Biochemist: The target is FimG, a fimbrial protein from Gammaproteobacteria, or possibly one domain of it. Its site spans several strands and nearby loops, and the binder is an antibody Fv, numbered sequentially along each chain.

Target sequence: MTAIVTGSTDNTGYYKNEGTAENIQIELRDDQDATLKNGDSKTVIVDEITRNAQFPLKARAITVNGNASQGTIEALINVIYIWQ

Starting heavy and light chains: VH: EVQLQESGPSLVKPSQTLSLTCSVTGDSITNGFWSWIRKFPGNKLEYMGYIASDGLTIYHPSLKSRISITRDTSKNQYYLQLNSVTTEDTATYYCARNLGEYWGQGTSVTVSS VL: DIVLTQSPATLSVTPGDSVSLSCRASQSISNKLHWYQQKSHESPRLLIKYASILESGIPSRFSGSGSGTDFTLSINSVETEDFGMYFCQQFYTANFTFGGGTKLEIK

Computed backbone of the complex, before any changes:
Amino acid sequence: MTAIVTGSTDNTGYYKNEGTAENIQIELRDDQDATLKNGDSKTVIVDEITRNAQFPLKARAITVNGNASQGTIEALINVIYIWQ
Amino acid sequence: EVQLQESGPSLVKPSQTLSLTCSVTGDSITNGFWSWIRKFPGNKLEYMGYIASDGLTIYHPSLKSRISITRDTSKNQYYLQLNSVTTEDTATYYCARNLGEYWGQGTSVTVSS
Amino acid sequence: DIVLTQSPATLSVTPGDSVSLSCRASQSISNKLHWYQQKSHESPRLLIKYASILESGIPSRFSGSGSGTDFTLSINSVETEDFGMYFCQQFYTANFTFGGGTKLEIK
Repeated sequence: MTAIVTGSTDNTGYYKNEGTAENIQIELRDDQDATLKNGDSKTVIVDEITRNAQFPLKARAITVNGNASQGTIEALINVIYIWQ
Repeated sequence: EVQLQESGPSLVKPSQTLSLTCSVTGDSITNGFWSWIRKFPGNKLEYMGYIASDGLTIYHPSLKSRISITRDTSKNQYYLQLNSVTTEDTATYYCARNLGEYWGQGTSVTVSS
Repeated sequence: DIVLTQSPATLSVTPGDSVSLSCRASQSISNKLHWYQQKSHESPRLLIKYASILESGIPSRFSGSGSGTDFTLSINSVETEDFGMYFCQQFYTANFTFGGGTKLEIK
């Protein structure tokens, strides 16, 4: 199974904060701490017995250029799955 | 500001291959996924397929046997090839960023003998 | 494939009217639906993301609602620049599909 992650980005290439905090981006990583950039794909193994697959994600707020302001942090990230 | 521009022939004969180029400025085609969409006479839209940031291609099942999407990251361009065209492939062809947040201006393609 | 059915096919209105356009999905798609506008001789543009989120730069007279199978695009006080085609798009599955469109035209 293949999953594709996508969302709005800013000029740093990380996911854009749609909240009020300035100079904040959202970084998405998989369970092996590999960064998942906008449009990245990952092959996810389907358990042959349970017929289930898991796609664990970690998110953190980062400040690529420093000087983060106070405010809210919001991001919408879509996971598009392809079942084969 | 992201801009997309389609280019290619406006007339293609049946059984030939339609080849189109999308030139992208204002963003790298390694960011996000990049799509081909067409609009038929009668205003029906069809999402043809896309190329992901790592080069993985995904095609609409109805086109899978005759579509190919490729790219040249050094030119910041991606391409559509549609084999064995018929008059039913007459449409306006668009390239688009992701699901459709930015669209090219479209290129009209007629399949006719 | 997920079929999106838009209704009505054509909607004739006078500028200043408020209107609602329907999009119905053949199965639940959660909120995975975008709305697009296409005016004559122009490319489509994104209006509404995730059924209800207004795209940056789109006038506030546009709004979207719904989830699951029934979705609505609303235009409060139609302006002359709003006439054209409106399409819904689902991205719940990787096999993305569009609705058949609604033409908004002057009465």

Structural biologist: Every structure here, and every gain, loss or tie, is a computational estimate rather than a measurement. Each variant is built on the best design so far, the reference, and compared with it.

Biochemist: Heavy Phe33 rests against the target's Thr6 and Ile80. Quick sanity check on Phe33→Leu: predicted gain, loss, or wash?

Structural biologist: Gain, so this becomes the reference. Leucine keeps Thr6 and trades Ile80 for Gly39, although heavy Ser53 loses some hydrogen bonds. A smaller hydrophobic side chain probably fits more easily against these strands.

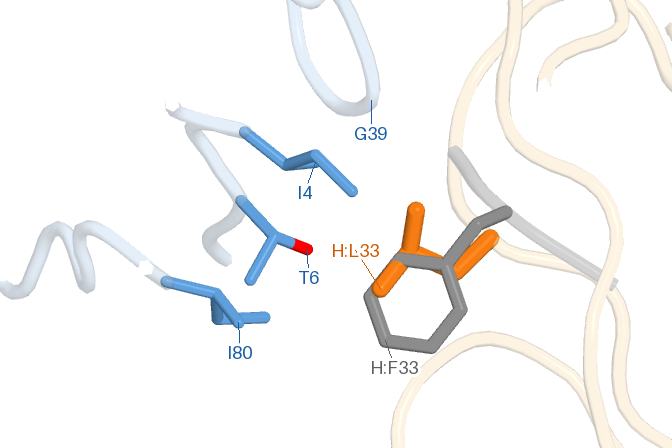
Heavy Phe33→Leu near Ile4, Thr6, Gly39 and Ile80, with the old side chain gray, the new one orange and target residues blue. Each close-up shows one of several predicted models, with close polar atoms joined by dashes; some don't hold up in repeat predictions, and the text doesn't count them.

Biochemist: Heavy Gly32 hydrogen-bonds backbone to backbone with the target's Asn38, and heavy Asp54 bonds to Ser41. Say whether Gly32→Leu with Asp54→Ser hurts or helps predicted binding.

Structural biologist: Neither, so the reference stays. Both bonds survive, and Leu32 adds packing on Thr9 and Asn38, while heavy Arg97 loses its bond to Thr9. Gains and losses may cancel.

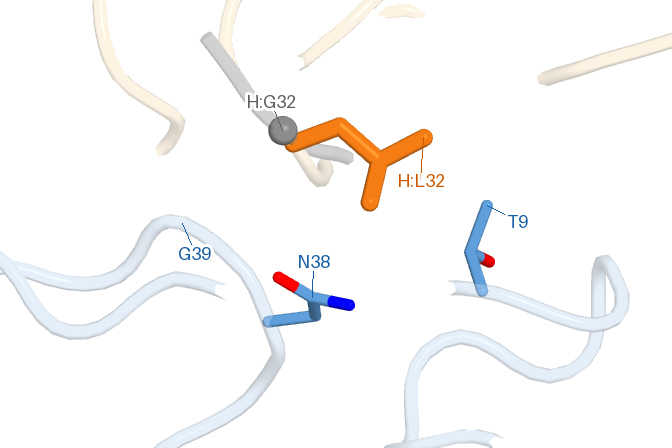
Heavy Gly32→Leu beside the target's Thr9, Asn38 and Gly39.

Biochemist: Heavy Leu56 lies against the target's Ile4. Characterise the predicted outcome of Leu56→Phe.

Structural biologist: Impaired binding, and we keep leucine. The ring reaches Thr2 and Ile82 as well as Ile4, so lost packing doesn't explain it. A broader contact need not be a better fit.

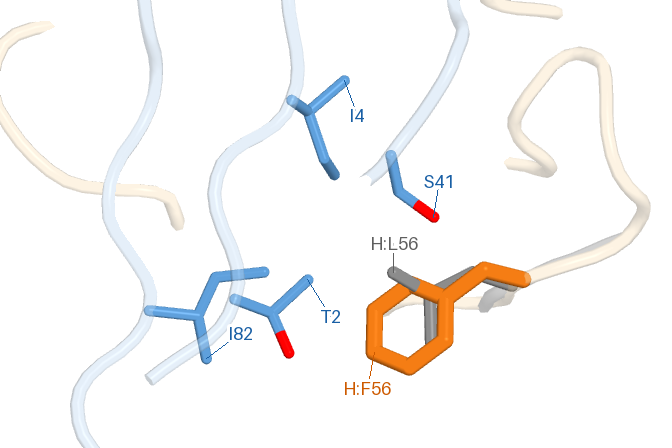
Heavy Leu56→Phe with the target's Thr2, Ile4, Ser41 and Ile82.

Biochemist: Light Tyr50 sits on the target's Leu76, and light Phe96 on Ile80. Should I expect Tyr50→Asp with Phe96→Asp to leave binding intact, or change it?

Structural biologist: Expect a change for the worse, so neither is kept. The Fv has no reliable predicted placement. Burying carboxylates against hydrophobic residues is probably costly, though either mutation could be responsible.

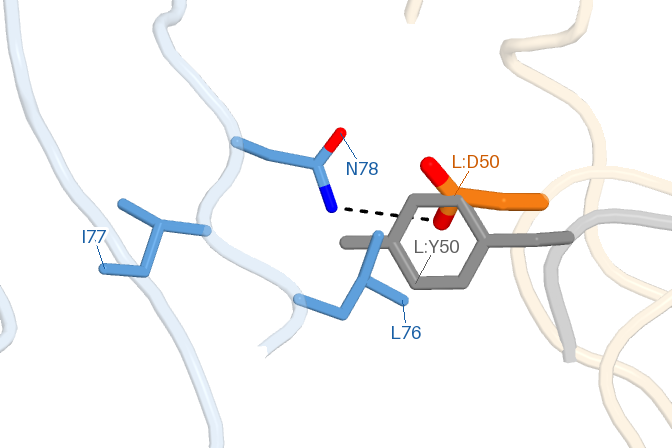
Light Tyr50→Asp near the target's Leu76, Ile77 and Asn78.

Biochemist: Heavy Tyr50 grazes the target's Ile4 and Ile80, while heavy Ser53 bonds to the backbone of Asn38 and Gly39. Is Tyr50→Ile with Ser53→Ile a predicted gain, loss, or wash?

Structural biologist: A loss, and the pair is dropped. Ile50 makes no consistent contact, and Ile53 keeps only packing on Gly39. Removing a hydroxyl that suits exposed backbone may matter, but the mutations aren't separated.

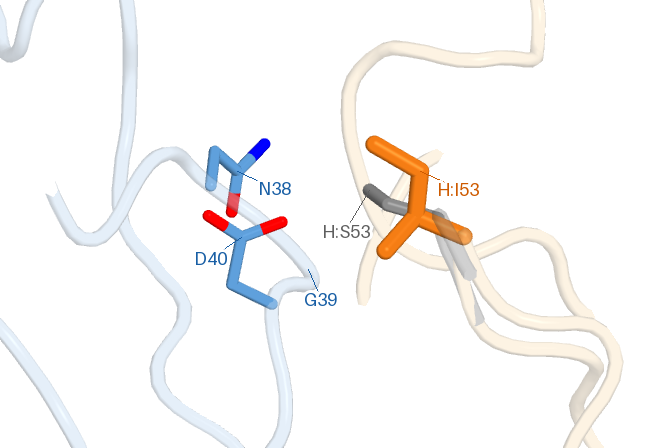
Heavy Ser53→Ile beside the target's Asn38, Gly39 and Asp40.

Biochemist: Heavy Asn98 brushes the target's Thr6, Gly7 and Asn38, and light Thr93 brushes Ile80. Does heavy Asn98→Arg with light Thr93→Val hurt or help in the predictions?

Structural biologist: It hurts badly, and the reference stands. No dependable complex emerges. A long, charged arginine may not fit where asparagine does, though valine could contribute.

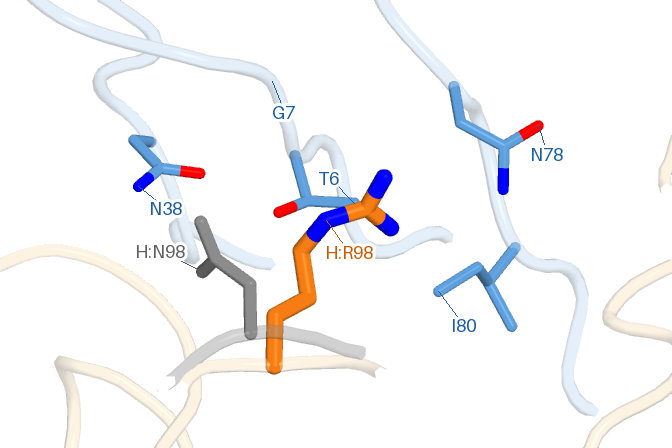
Heavy Asn98→Arg, laid onto the earlier design's pose, near the target's Thr6, Gly7, Asn38, Asn78 and Ile80.

Biochemist: Heavy Leu33 contacts the target's Thr6 and Gly39, and light Ile53 contacts Leu76. How would you characterise modelled binding after Leu33→Phe with Ile53→Val?

Structural biologist: Impaired, so both are discarded. Val53 still meets Leu76, but Phe33 holds only Thr6, and heavy Leu56 loses Ile4. This agrees with the earlier preference for leucine at heavy 33, though valine's share is unknown.

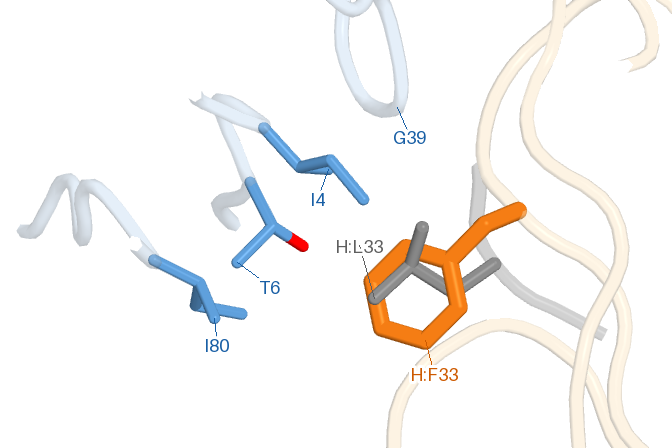
Heavy Leu33→Phe among the target's Ile4, Thr6, Gly39 and Ile80.

Biochemist: Heavy Asp54 hydrogen-bonds to the target's Ser41. Should I expect Asp54→Glu to change binding?

Structural biologist: Yes, for the better by prediction, making a new reference. Yet glutamate gives up Ser41 and sits near the like-charged Asp40. Heavy Ser53 gains a bond to the Gly39 backbone, but so do some losing variants, so the contacts don't explain this.

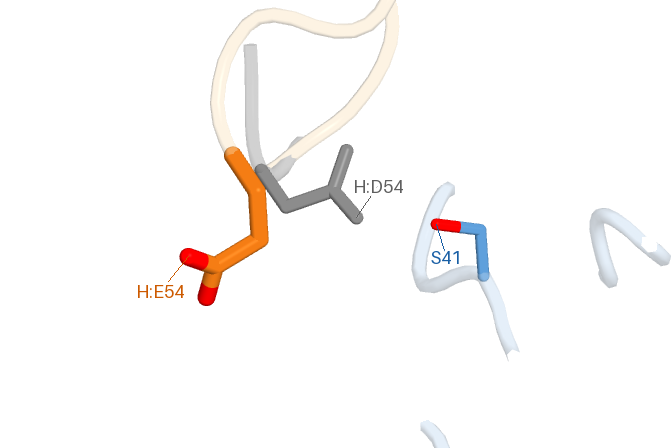
Heavy Asp54→Glu beside the target's Ser41.

Biochemist: Light Lys32 hydrogen-bonds to the target's Asn78. Quick check on Lys32→Asn: computed gain, loss, or wash?

Structural biologist: Loss, so lysine stays. Asparagine only skims Asn78, and is probably too short to make the bond from here.

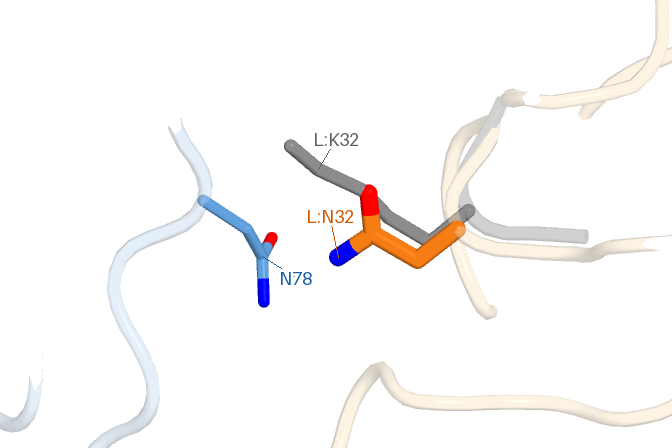
Light Lys32→Asn beside the target's Asn78.

Biochemist: Light Tyr50 leans on the target's Leu76. Say whether Tyr50→Asn hurts or helps modelled binding.

Structural biologist: It helps, and is carried forward. Asn50 keeps Leu76 and bonds to Asn78, which light Lys32 releases. Light Lys49 now meets Leu76 too, and heavy Asn98 bonds to Thr6. A compact, neutral amide seems to suit this boundary between hydrophobic and polar surface.

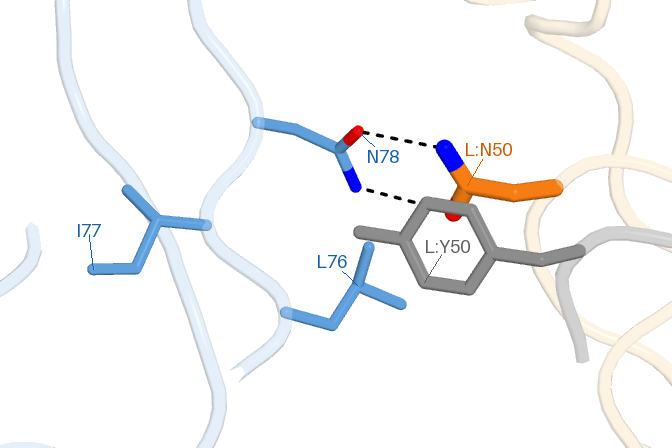
Light Tyr50→Asn near the target's Leu76, Ile77 and Asn78.

Biochemist: Heavy Gly32 has its backbone bond to the target's Asn38, and heavy Asn98 now bonds to Thr6 and Asn38. Characterise the predicted outcome of Gly32→Met with Asn98→Thr.

Structural biologist: Severely impaired binding, so the reference holds. Met32 keeps the backbone bond and adds packing on Thr9 and Asn38, much as leucine does in the tied variant. Thr98 has no lasting contact, so I suspect the missing amide, without being able to isolate it.

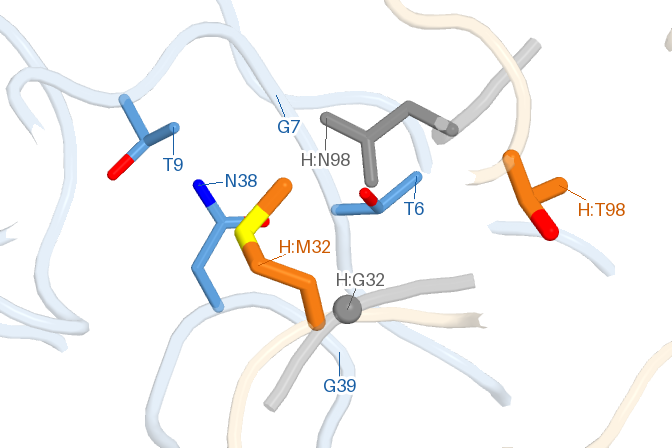
Heavy Gly32→Met and Asn98→Thr with the target's Thr6, Gly7, Thr9, Asn38 and Gly39.

Biochemist: Heavy Leu56 still covers the target's Ile4. Should I expect Leu56→Arg to leave binding intact?

Structural biologist: No, the prediction worsens, and leucine remains. Arginine makes only glancing contact with Thr2, Ile4, Ser41, Ile82 and Gln84. Taken with phenylalanine, this suggests that the spot prefers a moderately sized aliphatic side chain.

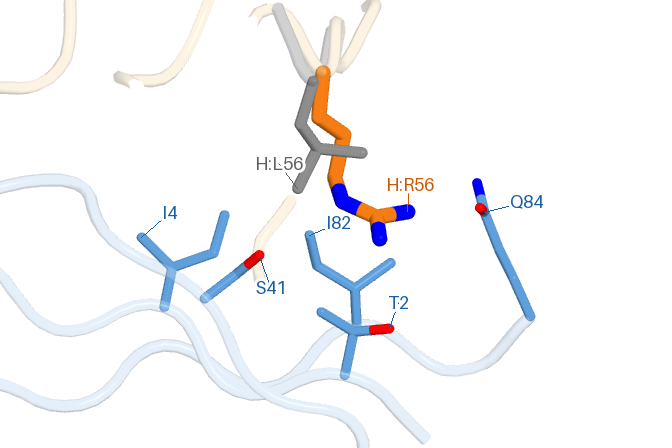
Heavy Leu56→Arg near the target's Thr2, Ile4, Ser41, Ile82 and Gln84.

Biochemist: Heavy Leu33 rests on the target's Thr6, and light Phe91 on Asn78. Leu33→Val with Phe91→Tyr: predicted gain, loss, or wash?

Structural biologist: Loss, and neither is retained. Both contacts persist and Tyr91 adds a hydrogen bond to Asn78, while heavy Asn31 loses Lys37. The contacts offer no clear cause.

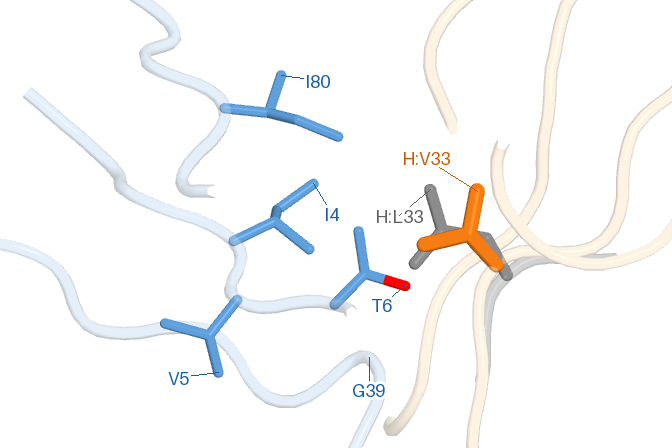
Heavy Leu33→Val among the target's Ile4, Val5, Thr6, Gly39 and Ile80.

Biochemist: From the same Leu33 against Thr6, does heavy Leu33→Tyr alone hurt or help predicted binding?

Structural biologist: It hurts greatly and is set aside. The Fv no longer settles into a trustworthy position. Since phenylalanine also trails leucine, a ring probably crowds this spot, and a buried hydroxyl could add to the cost.

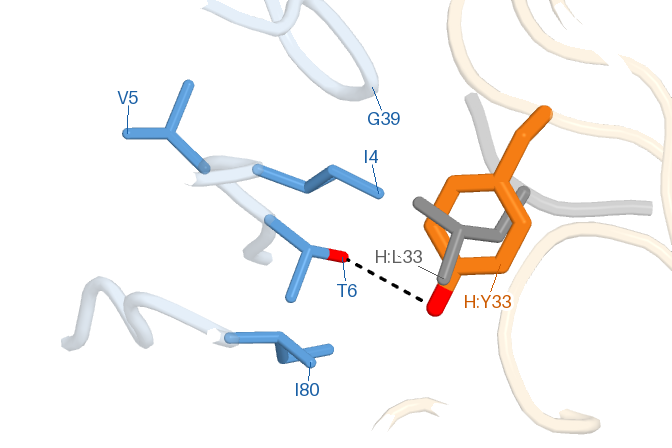
Heavy Leu33→Tyr among the target's Ile4, Val5, Thr6, Gly39 and Ile80.

Biochemist: Light Phe91 lies against the target's Asn78. Characterise the computed outcome of Phe91→Met.

Structural biologist: Essentially unchanged binding, so phenylalanine stays. Methionine hardly reaches Asn78, which suggests that close packing from this position contributes little.

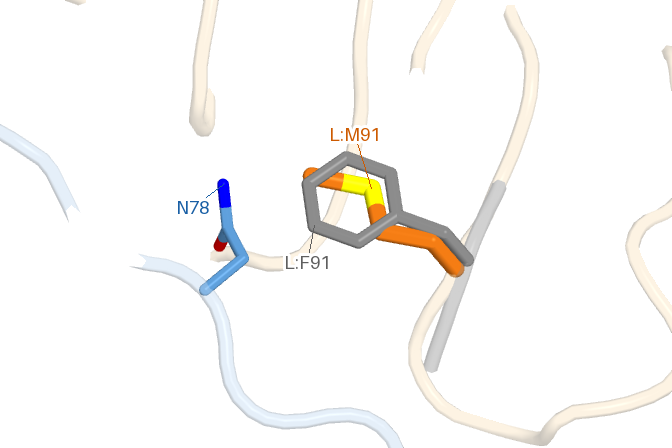
Light Phe91→Met beside the target's Asn78.

Biochemist: Heavy Leu99 just reaches the target's Ile80, and light Ala94 skims Ile80, Tyr81 and Ile82. Should I expect Leu99→Ile with Ala94→Gly to change binding?

Structural biologist: Expect a change for the better, and both enter the reference. Ile99 packs against Thr6 and Ile80, while Gly94 stays marginal. Isoleucine's branching may fill the space between those residues better, but the gain belongs to the pair.

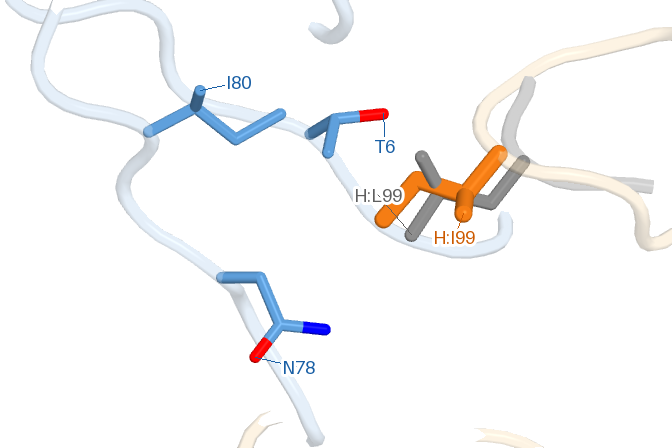
Heavy Leu99→Ile near the target's Thr6, Asn78 and Ile80.

Biochemist: Light Asn50 meets the target's Leu76 and bonds to Asn78, and light Phe96 sits on Ile80. Is Asn50→Ser with Phe96→Tyr a predicted gain, loss, or wash?

Structural biologist: A large loss, so the reference is unchanged. There is no credible binding pose. Serine may fall short of Asn78, or tyrosine may push a hydroxyl against Ile80, and the pair can't tell us which matters.

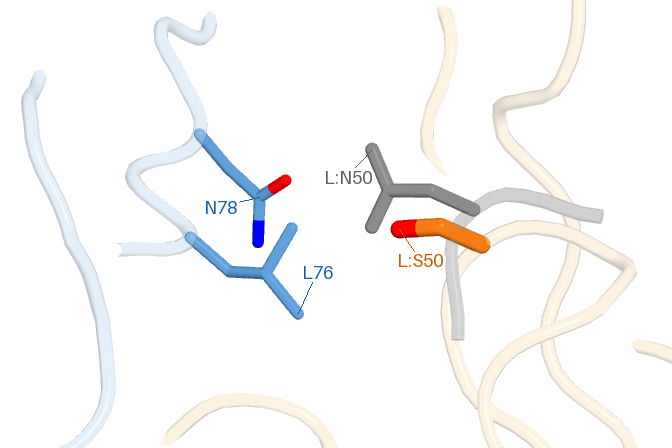
Light Asn50→Ser near the target's Leu76 and Asn78.

Biochemist: Which design is best overall?

Structural biologist: The one with heavy Phe33→Leu, Asp54→Glu and Leu99→Ile, plus light Tyr50→Asn and Ala94→Gly. Its predicted binding is far better than the starting design's, and its interface is modelled with confidence.

Final heavy and light chains: VH: EVQLQESGPSLVKPSQTLSLTCSVTGDSITNGLWSWIRKFPGNKLEYMGYIASEGLTIYHPSLKSRISITRDTSKNQYYLQLNSVTTEDTATYYCARNIGEYWGQGTSVTVSS VL: DIVLTQSPATLSVTPGDSVSLSCRASQSISNKLHWYQQKSHESPRLLIKNASILESGIPSRFSGSGSGTDFTLSINSVETEDFGMYFCQQFYTGNFTFGGGTKLEIK

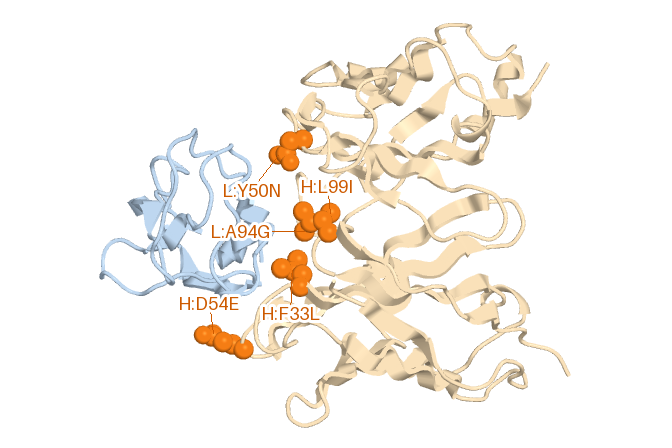
The whole final complex, with the target pale blue, the binder pale orange and side chains that differ from the start as orange spheres.

Biochemist: So what does this target want from a binder?

Structural biologist: The predictions favor closely fitted hydrophobic side chains across its strands: heavy Leu33 on Thr6, Leu56 on Ile4, Ile58 on Ile82, and Ile99 on Thr6 and Ile80. Light Phe96 also covers Ile80, and light Ile53 covers Leu76.

Around these, they favor small polar groups. Heavy Ser53 bonds to the backbone of the target's Asn38 and Gly39, heavy Asn98 to Thr6, Gly7 and Asn38, and light Asn50 to Asn78. Heavy Gly32 bonds to Asn38 through its backbone, while heavy Arg97 reaches Thr9, heavy Glu101 reaches Ser8, and light Lys49 forms a salt bridge with Glu18. Glutamate beats aspartate at heavy 54 for unclear reasons, and light 91 tolerates methionine.

The predictions disfavor rings at heavy 33, phenylalanine or arginine at heavy 56, and shortening light Lys32 to asparagine. Replacing heavy Ser53, heavy Asn98 or light Phe96 also looks risky, although that evidence comes only from paired mutations.